# Tuning a minibinder for a Providencia helix-turn-helix regulator

The target is a helix-turn-helix transcriptional regulator from Providencia, or possibly one domain of it.

Target sequence: MHIAKKKNIYALLGNHLRKARVSKGLSGNELGSIIHLSQQQVSRYELGINKLSLDKLIEIVIFLDIDINEITKIIAKQVEYEKMS

Starting binder: HVNEEKKELLIMYIILHLLAIFRKKIKKNKKKKKKIIKIIKILKKLVKLLQNQDVDSVFEIFKEALEMLGPKKKEKVLKKLKKFLKLFLKFQN

Predicted starting complex, target first:
Amino acid sequence: MHIAKKKNIYALLGNHLRKARVSKGLSGNELGSIIHLSQQQVSRYELGINKLSLDKLIEIVIFLDIDINEITKIIAKQVEYEKMS
Amino acid sequence: HVNEEKKELLIMYIILHLLAIFRKKIKKNKKKKKKIIKIIKILKKLVKLLQNQDVDSVFEIFKEALEMLGPKKKEKVLKKLKKFLKLFLKFQN
Repeated sequence: MHIAKKKNIYALLGNHLRKARVSKGLSGNELGSIIHLSQQQVSRYELGINKLSLDKLIEIVIFLDIDINEITKIIAKQVEYEKMS
Repeated sequence: HVNEEKKELLIMYIILHLLAIFRKKIKKNKKKKKKIIKIIKILKKLVKLLQNQDVDSVFEIFKEALEMLGPKKKEKVLKKLKKFLKLFLKFQN
């Protein structure tokens, strides 16, 4: 039985960013060089260990040309989870 | 006061929708980098104002940014901003 796991929103966002990076053929090191983060910092954002700032999210979304509608869907679902709590 | 996590999520939601609107205009212009930098600056100012719940200042700064758009897009963006601010106020209460 696949129970919907309660996840950290930054982990969900980070996973989506990682998928977008990989689809563009970029390593974590390559993305980090472009947005001025170390490979370790990129990894922490993609895992949700570090809280992704809105400033950095904007930069990554622009550079990777990410579908913003997918990200807003992720955020909207998290807001609904918190209302149910 | 609003739950800080819900407030941050809603601010992200509002800002990303606005970015989507401006991105369509940016992609049609060869001076793409300069417009992206301007949009990022405007969005960062809006984040700060929404965090301080200064709705009147949000409209004033956004009016300045909207002059970069045509009349049709100006109205569309204003309608979306009002809708998102109503949603933001709901989560305060």

Every structure and outcome here comes from computer prediction, with nothing measured in the lab.

## 1. Lys27→Met

Lys27, in the binder's first helix, forms a salt bridge with the target's Asp65. Replacing it with methionine is predicted to be tolerated, and the parent sequence stays as it is. The neutral side chain finds no lasting partner, so this bridge appears dispensable.

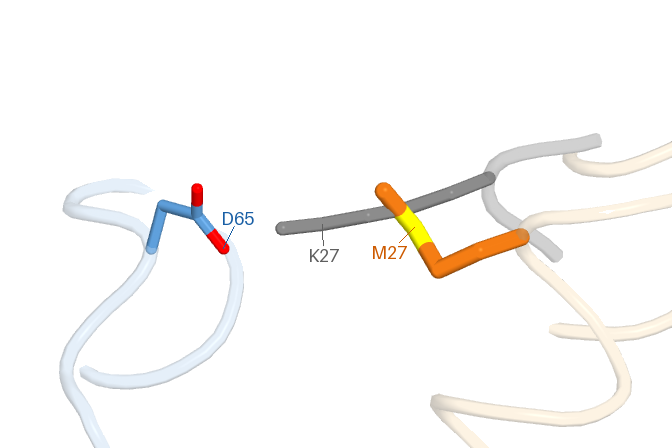
Lys27→Met beside the target's Asp65, with the old side chain gray, the new one orange and target residues blue. The close-ups each come from a single predicted structure, whose polar contacts are dashed; the text counts only contacts that most of the models share.

## 2. Tyr13→Pro

The binder's Tyr13, also in helix 1, rests against the target's Thr72 and Ile75. With proline here, computed binding goes down and the binder cannot be placed reliably. Proline lacks a backbone amide hydrogen and probably disrupts the helix where it meets the target.

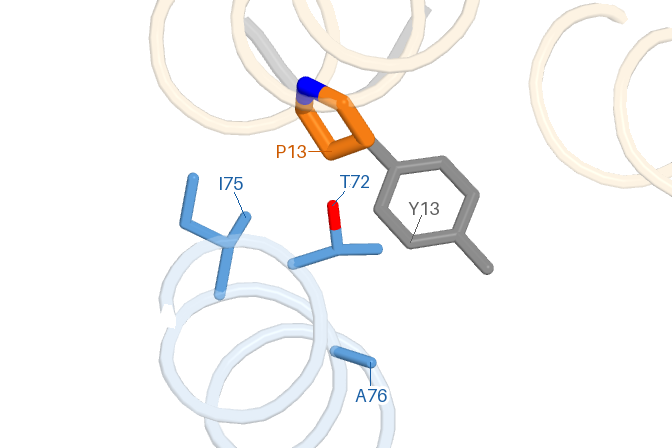
Tyr13→Pro with the target's Thr72, Ile75 and Ala76.

## 3. Met12→Val and Val47→Arg

Met12 in helix 1 reaches the target's Tyr10, Leu54 and Ile75, while Val47 in helix 2 also meets Leu54. Together the swaps are predicted to be damaging, leaving the binding mode uncertain. Valine shortens one side chain and arginine brings charge to a greasy patch, so either could be responsible.

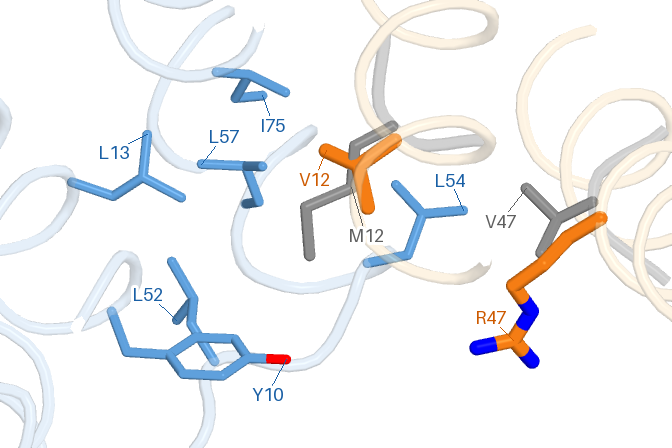
Met12→Val and Val47→Arg around the target's Tyr10, Leu54 and Ile75.

## 4. Leu16→Tyr

The binder's Leu16 nestles against the target's Leu57 and Ile71. Computed binding falls with tyrosine, and no trustworthy arrangement of the complex emerges. A rigid ring with a polar tip may be too bulky for this hydrophobic spot.

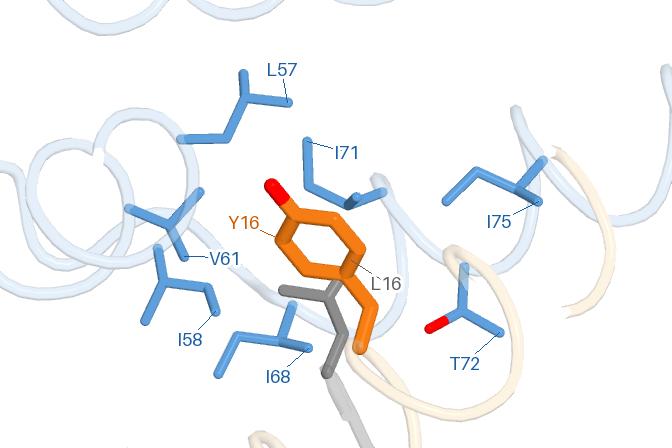
Leu16→Tyr among target residues including Leu57, Ile71 and Ile75.

## 5. Lys6→Arg

Near the start of helix 1, Lys6 lies against the target's Glu82. Arginine leaves computed binding essentially unchanged, and the parent sequence keeps lysine. The new side chain hydrogen-bonds to that glutamate's backbone, but one long, positive residue seems as suitable as the other.

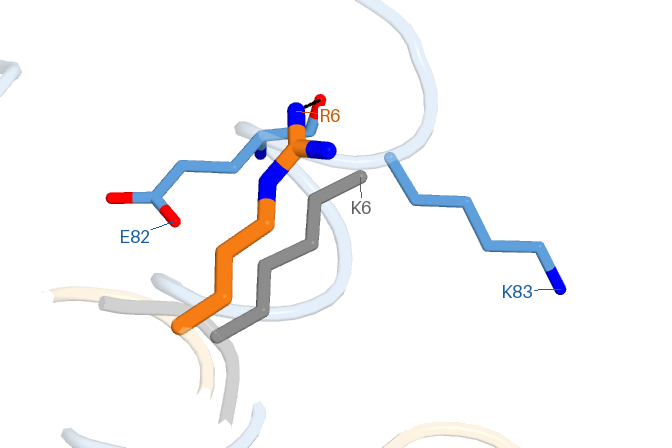
Lys6→Arg near the target's Glu82 and Lys83.

## 6. Ala20→Gly and Ile40→Val

Ala20 in helix 1 contacts the target's Ile68, and Ile40 in helix 2 contacts its Ile62. This candidate is predicted to be advantageous and becomes the parent sequence. Gly20 only grazes the target's Ile68, while Val40 meets both Ile58 and Ile62. Smaller side chains may let the helices settle more snugly, though neither swap can be credited alone.

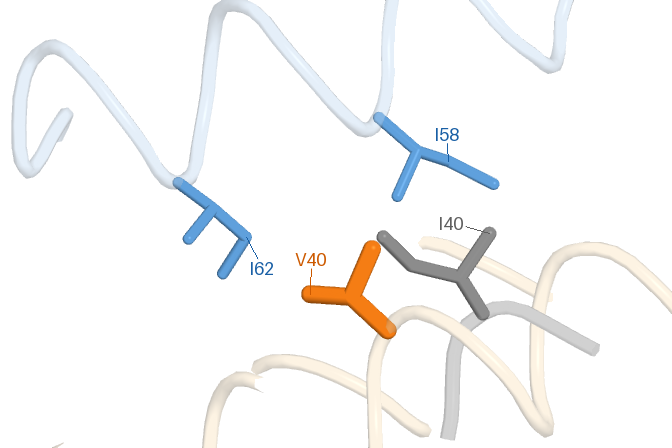
Ile40→Val with the target's Ile58 and Ile62.

## 7. Met12→Tyr and Leu19→Ile

The binder's Met12 now touches the target's Tyr10, Leu13, Leu54 and Ile75, and its Leu19 sits against Ile62 and Ile68. Computed binding goes down for the pair.

Tyr12 trades the target's Tyr10 for Leu57 and hydrogen-bonds to the backbone of Leu52. Ile19 shifts toward the target's Ile58 and Val61, and both it and the binder's Arg23 lose Ile68. The original shapes may fit better, but the two effects cannot be separated.

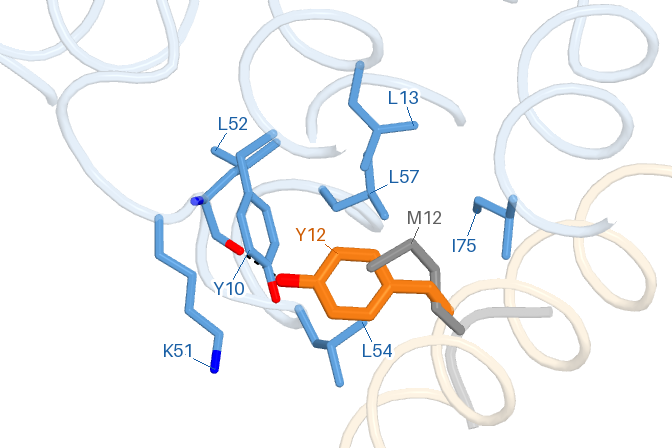
Met12→Tyr near the target's Tyr10, Leu52, Leu54 and Leu57.

## 8. Leu19→Tyr

This time the binder's Leu19, neighbor to the target's Ile62 and Ile68, changes alone. The swap is predicted to be damaging. Tyrosine keeps both partners, but the binder's Arg23 loses its hold on the target's Ile66 backbone and Ile68, and Val40 slips off Ile58. The larger ring probably crowds nearby contacts apart.

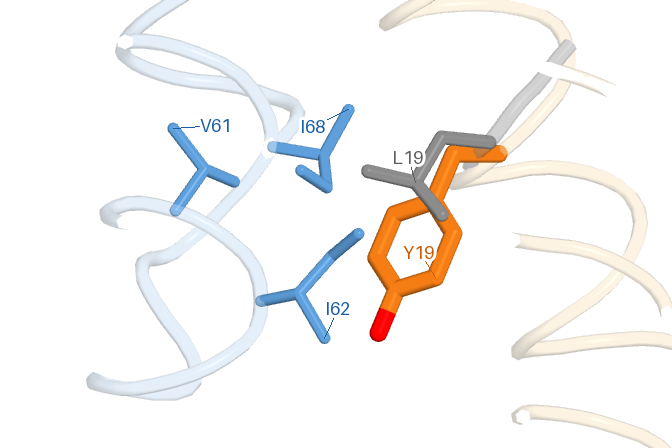
Leu19→Tyr with the target's Val61, Ile62 and Ile68.

## 9. Tyr13→Glu

The binder's Tyr13, lying against the target's Thr72 and Ile75, now becomes acidic. Computed binding holds about level, so the swap is not kept. Glutamate merely brushes the target's Ile75, Ala76 and Val79. The ring appears unnecessary, which supports the idea that proline's problem lies in the backbone.

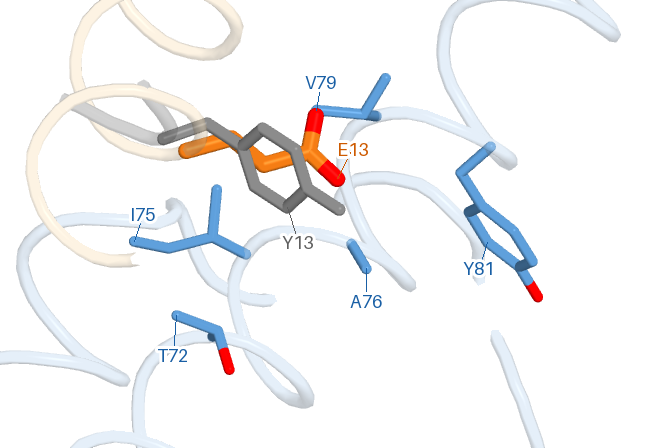
Tyr13→Glu near the target's Thr72, Ile75, Ala76 and Val79.

## 10. Leu43→Gln

Leu43 in helix 2 makes only glancing contact with the target's Ile58. Glutamine sends computed binding sharply down, and the binder's position becomes uncertain. So light a contact does not explain the loss. Perhaps leucine also holds the binder's helices together, a job poorly suited to a polar amide.

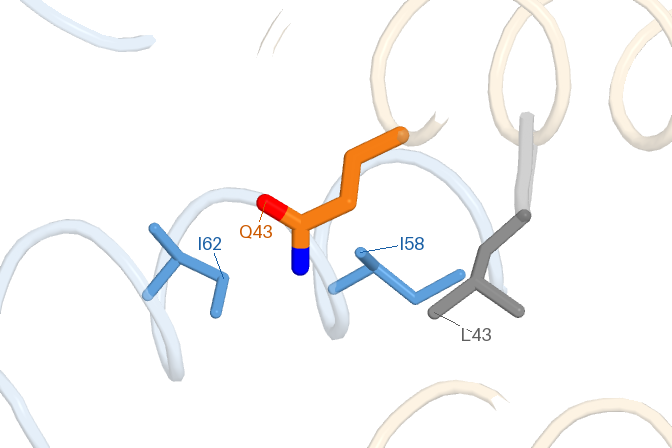
Leu43→Gln, overlaid on the parent's pose, with the target's Ile58 and Ile62.

## 11. Leu10→Pro and Phe84→Met

Neither Leu10 in helix 1 nor Phe84 in helix 4 consistently touches the target. The pair is predicted to be tolerated, without displacing the parent sequence. Pro10 skims the target's Val79, and Met84 stays clear. Proline may cost less here than at position 13 because it sits nearer the helix's start and replaces no established contact.

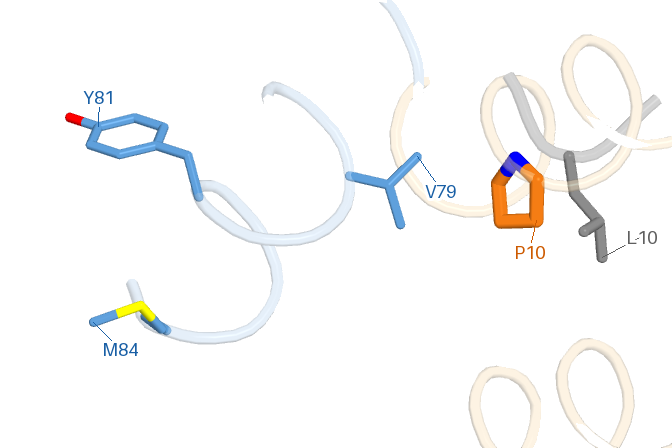
Leu10→Pro near the target's Val79, Tyr81 and Met84.

## 12. Ile26→Ala

Ile26, late in helix 1, has no regular partner on the target. Trimming it to alanine lowers computed binding. Alanine makes no contact either, and the binder's Glu8 even gains a hydrogen bond to the target's Tyr10. The contacts leave this result unexplained, though isoleucine may support the binder's fold.

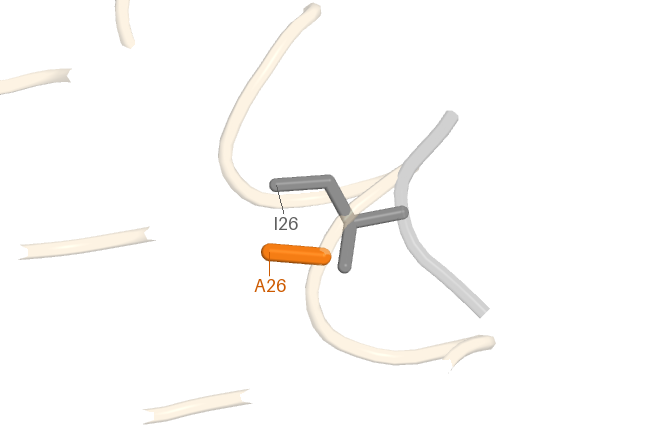
Ile26→Ala, with no target residue close enough to draw.

## 13. Arg23→Glu

The binder's Arg23 forms a salt bridge with the target's Asp65, hydrogen-bonds to the backbone of Ile66 and leans on Ile68. Reversing its charge is predicted to be damaging, with no dependable placement of the binder. Glutamate likely repels the aspartate, and it cannot donate a hydrogen bond to the backbone of that target loop.

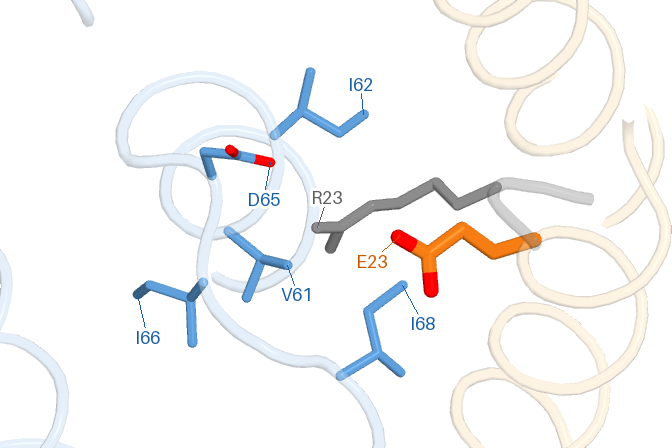
Arg23→Glu by the target's Asp65, Ile66 and Ile68.

## 14. Ile36→Lys

Ile36 in helix 2 sits against the target's Ile62. Computed binding goes up with lysine, which joins the parent sequence. Lys36 reaches both Ile62 and Phe63 of the target, and the binder's Leu16 adds contacts with Thr72 and Ile75. Lysine's long hydrocarbon stem can plausibly cover this patch while its charge stays in water.

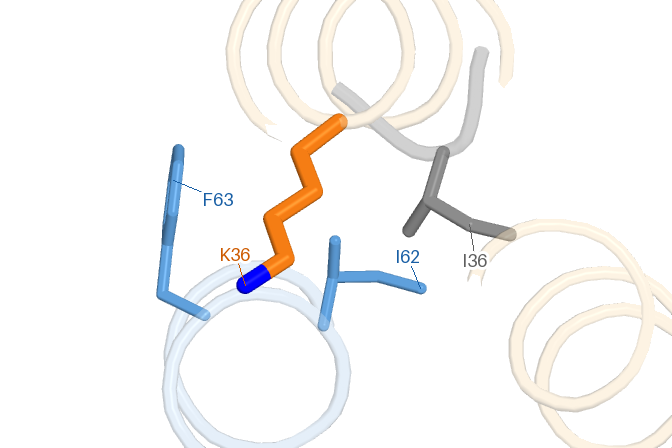
Ile36→Lys with the target's Ile62 and Phe63.

## 15. Tyr13→Leu

In the current parent, Tyr13 covers the target's Ile75, Ala76 and Val79. Leucine is predicted to be advantageous and is carried forward. Its partners are the same, so the gain probably reflects fit. Leucine favors helices, unlike proline, and matches a nonpolar surface better than glutamate or hydroxyl-tipped tyrosine.

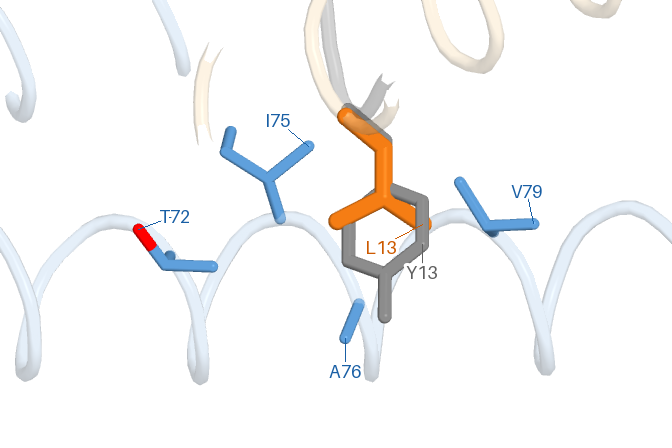
Tyr13→Leu with the target's Thr72, Ile75, Ala76 and Val79.

## 16. Glu5→Phe and Leu49→Ala

Glu5 in helix 1 makes a salt bridge with the target's Lys6, while Leu49 in helix 2 has no persistent target contact. Computed binding rises, and both swaps enter the parent sequence.

Phe5 lies against the target's Lys5, Lys6 and Glu82, while Ala49 remains off the interface. The ring may gain more from the carbon stems of those residues than the bridge provided, although a contribution from Ala49 cannot be excluded.

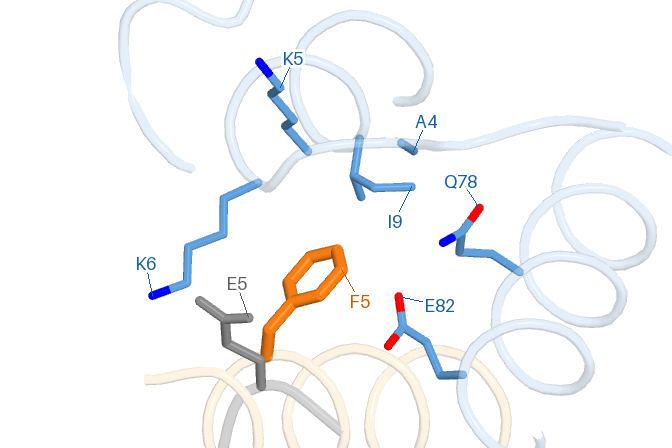
Glu5→Phe among target residues including Lys5, Lys6 and Glu82.

## 17. Leu85→Ala

Leu85 in helix 4 does not engage the target. Alanine is predicted to be tolerated, and the parent sequence stands. The shorter side chain also makes no contact, suggesting that the interface depends little on bulk here.

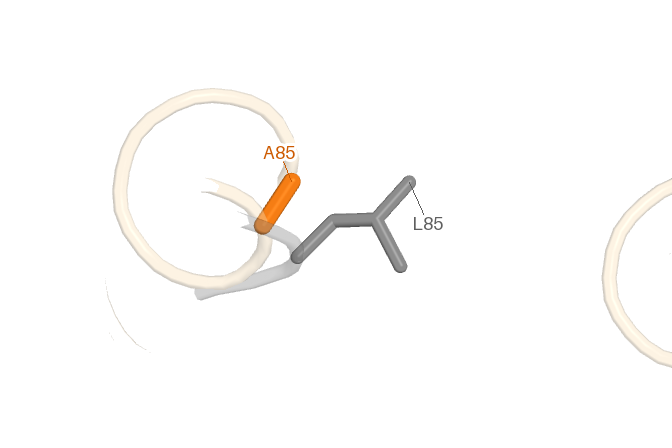
Leu85→Ala, with no target residue within drawing range.

## 18. Ile39→Ala and Val47→Ala

In helix 2, Ile39 lightly touches the target's Ile62, and Val47 rests on its Leu54. Computed binding drops steeply when both become alanine. Each keeps its partner, but over in helix 1, Leu9, Leu13 and Leu16 lose the target's Ile9, Val79 and Thr72, respectively, as other contacts form. Removing hydrophobic bulk may unsettle the helix pair, though which swap matters more is unknown.

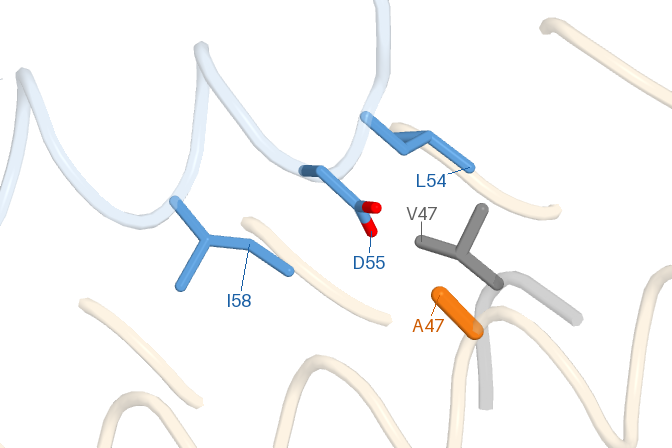
Val47→Ala near the target's Leu54, Asp55 and Ile58.

## 19. Glu67→Lys

Glu67 in helix 3 has no stable contact with the target. Reversing its charge makes little difference to computed binding, and the swap is not kept. Lysine finds no partner either, so this position is probably too remote for charge to matter.

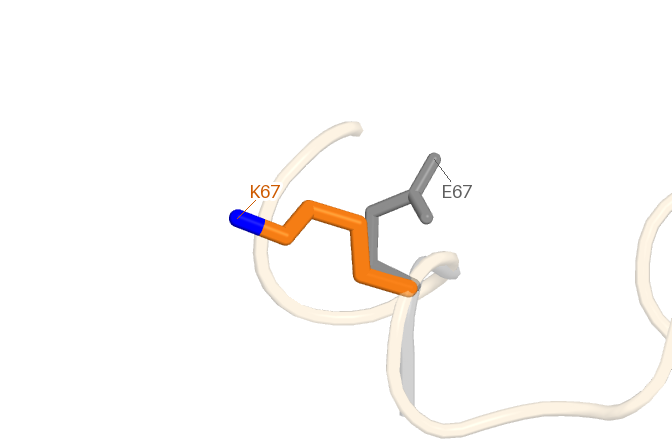
Glu67→Lys, with no target residue near enough to show.

## The resulting design

The best design is candidate 16, which carries Glu5→Phe, Tyr13→Leu, Ala20→Gly, Ile36→Lys, Ile40→Val and Leu49→Ala. Its predicted binding is far better than the starting binder's, and its interface is modelled with confidence.

Final binder: HVNEFKKELLIMLIILHLLGIFRKKIKKNKKKKKKKIKIVKILKKLVKALQNQDVDSVFEIFKEALEMLGPKKKEKVLKKLKKFLKLFLKFQN

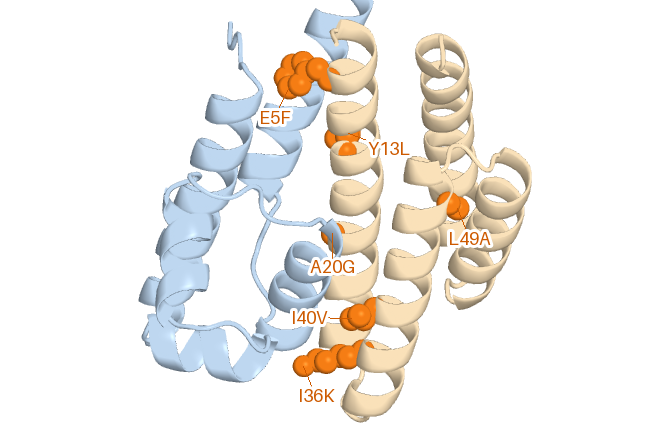
The final complex, with the target pale blue, the binder pale orange and side chains that differ from the start as orange spheres.

## What this target wants

The predictions favor a largely hydrophobic face built from the binder's first two helices. In helix 1, methionine at 12 and leucines at 13, 16 and 19 cover a target surface that includes Leu54, Ile62, Ile68, Ile75 and Val79. In helix 2, Val40, Leu43 and Val47 meet the target's Leu54, Ile58 and Ile62.

Around that core, the models prefer arginine at 23 for the target's Asp65 and neighboring backbone, and lysine at 36 beside its Phe63. Phenylalanine at 5 and valine at 40 also look suitable, though each arrives with a second swap.

The predictions argue against proline at 13, tyrosine at 16 or 19, glutamate at 23 and glutamine at 43. They also discourage shrinking Ile26, or Ile39 and Val47 together, and both candidates that replace Met12 fare worse. Even side chains that hardly meet the target can matter, so slight contact alone is a poor reason to trim one.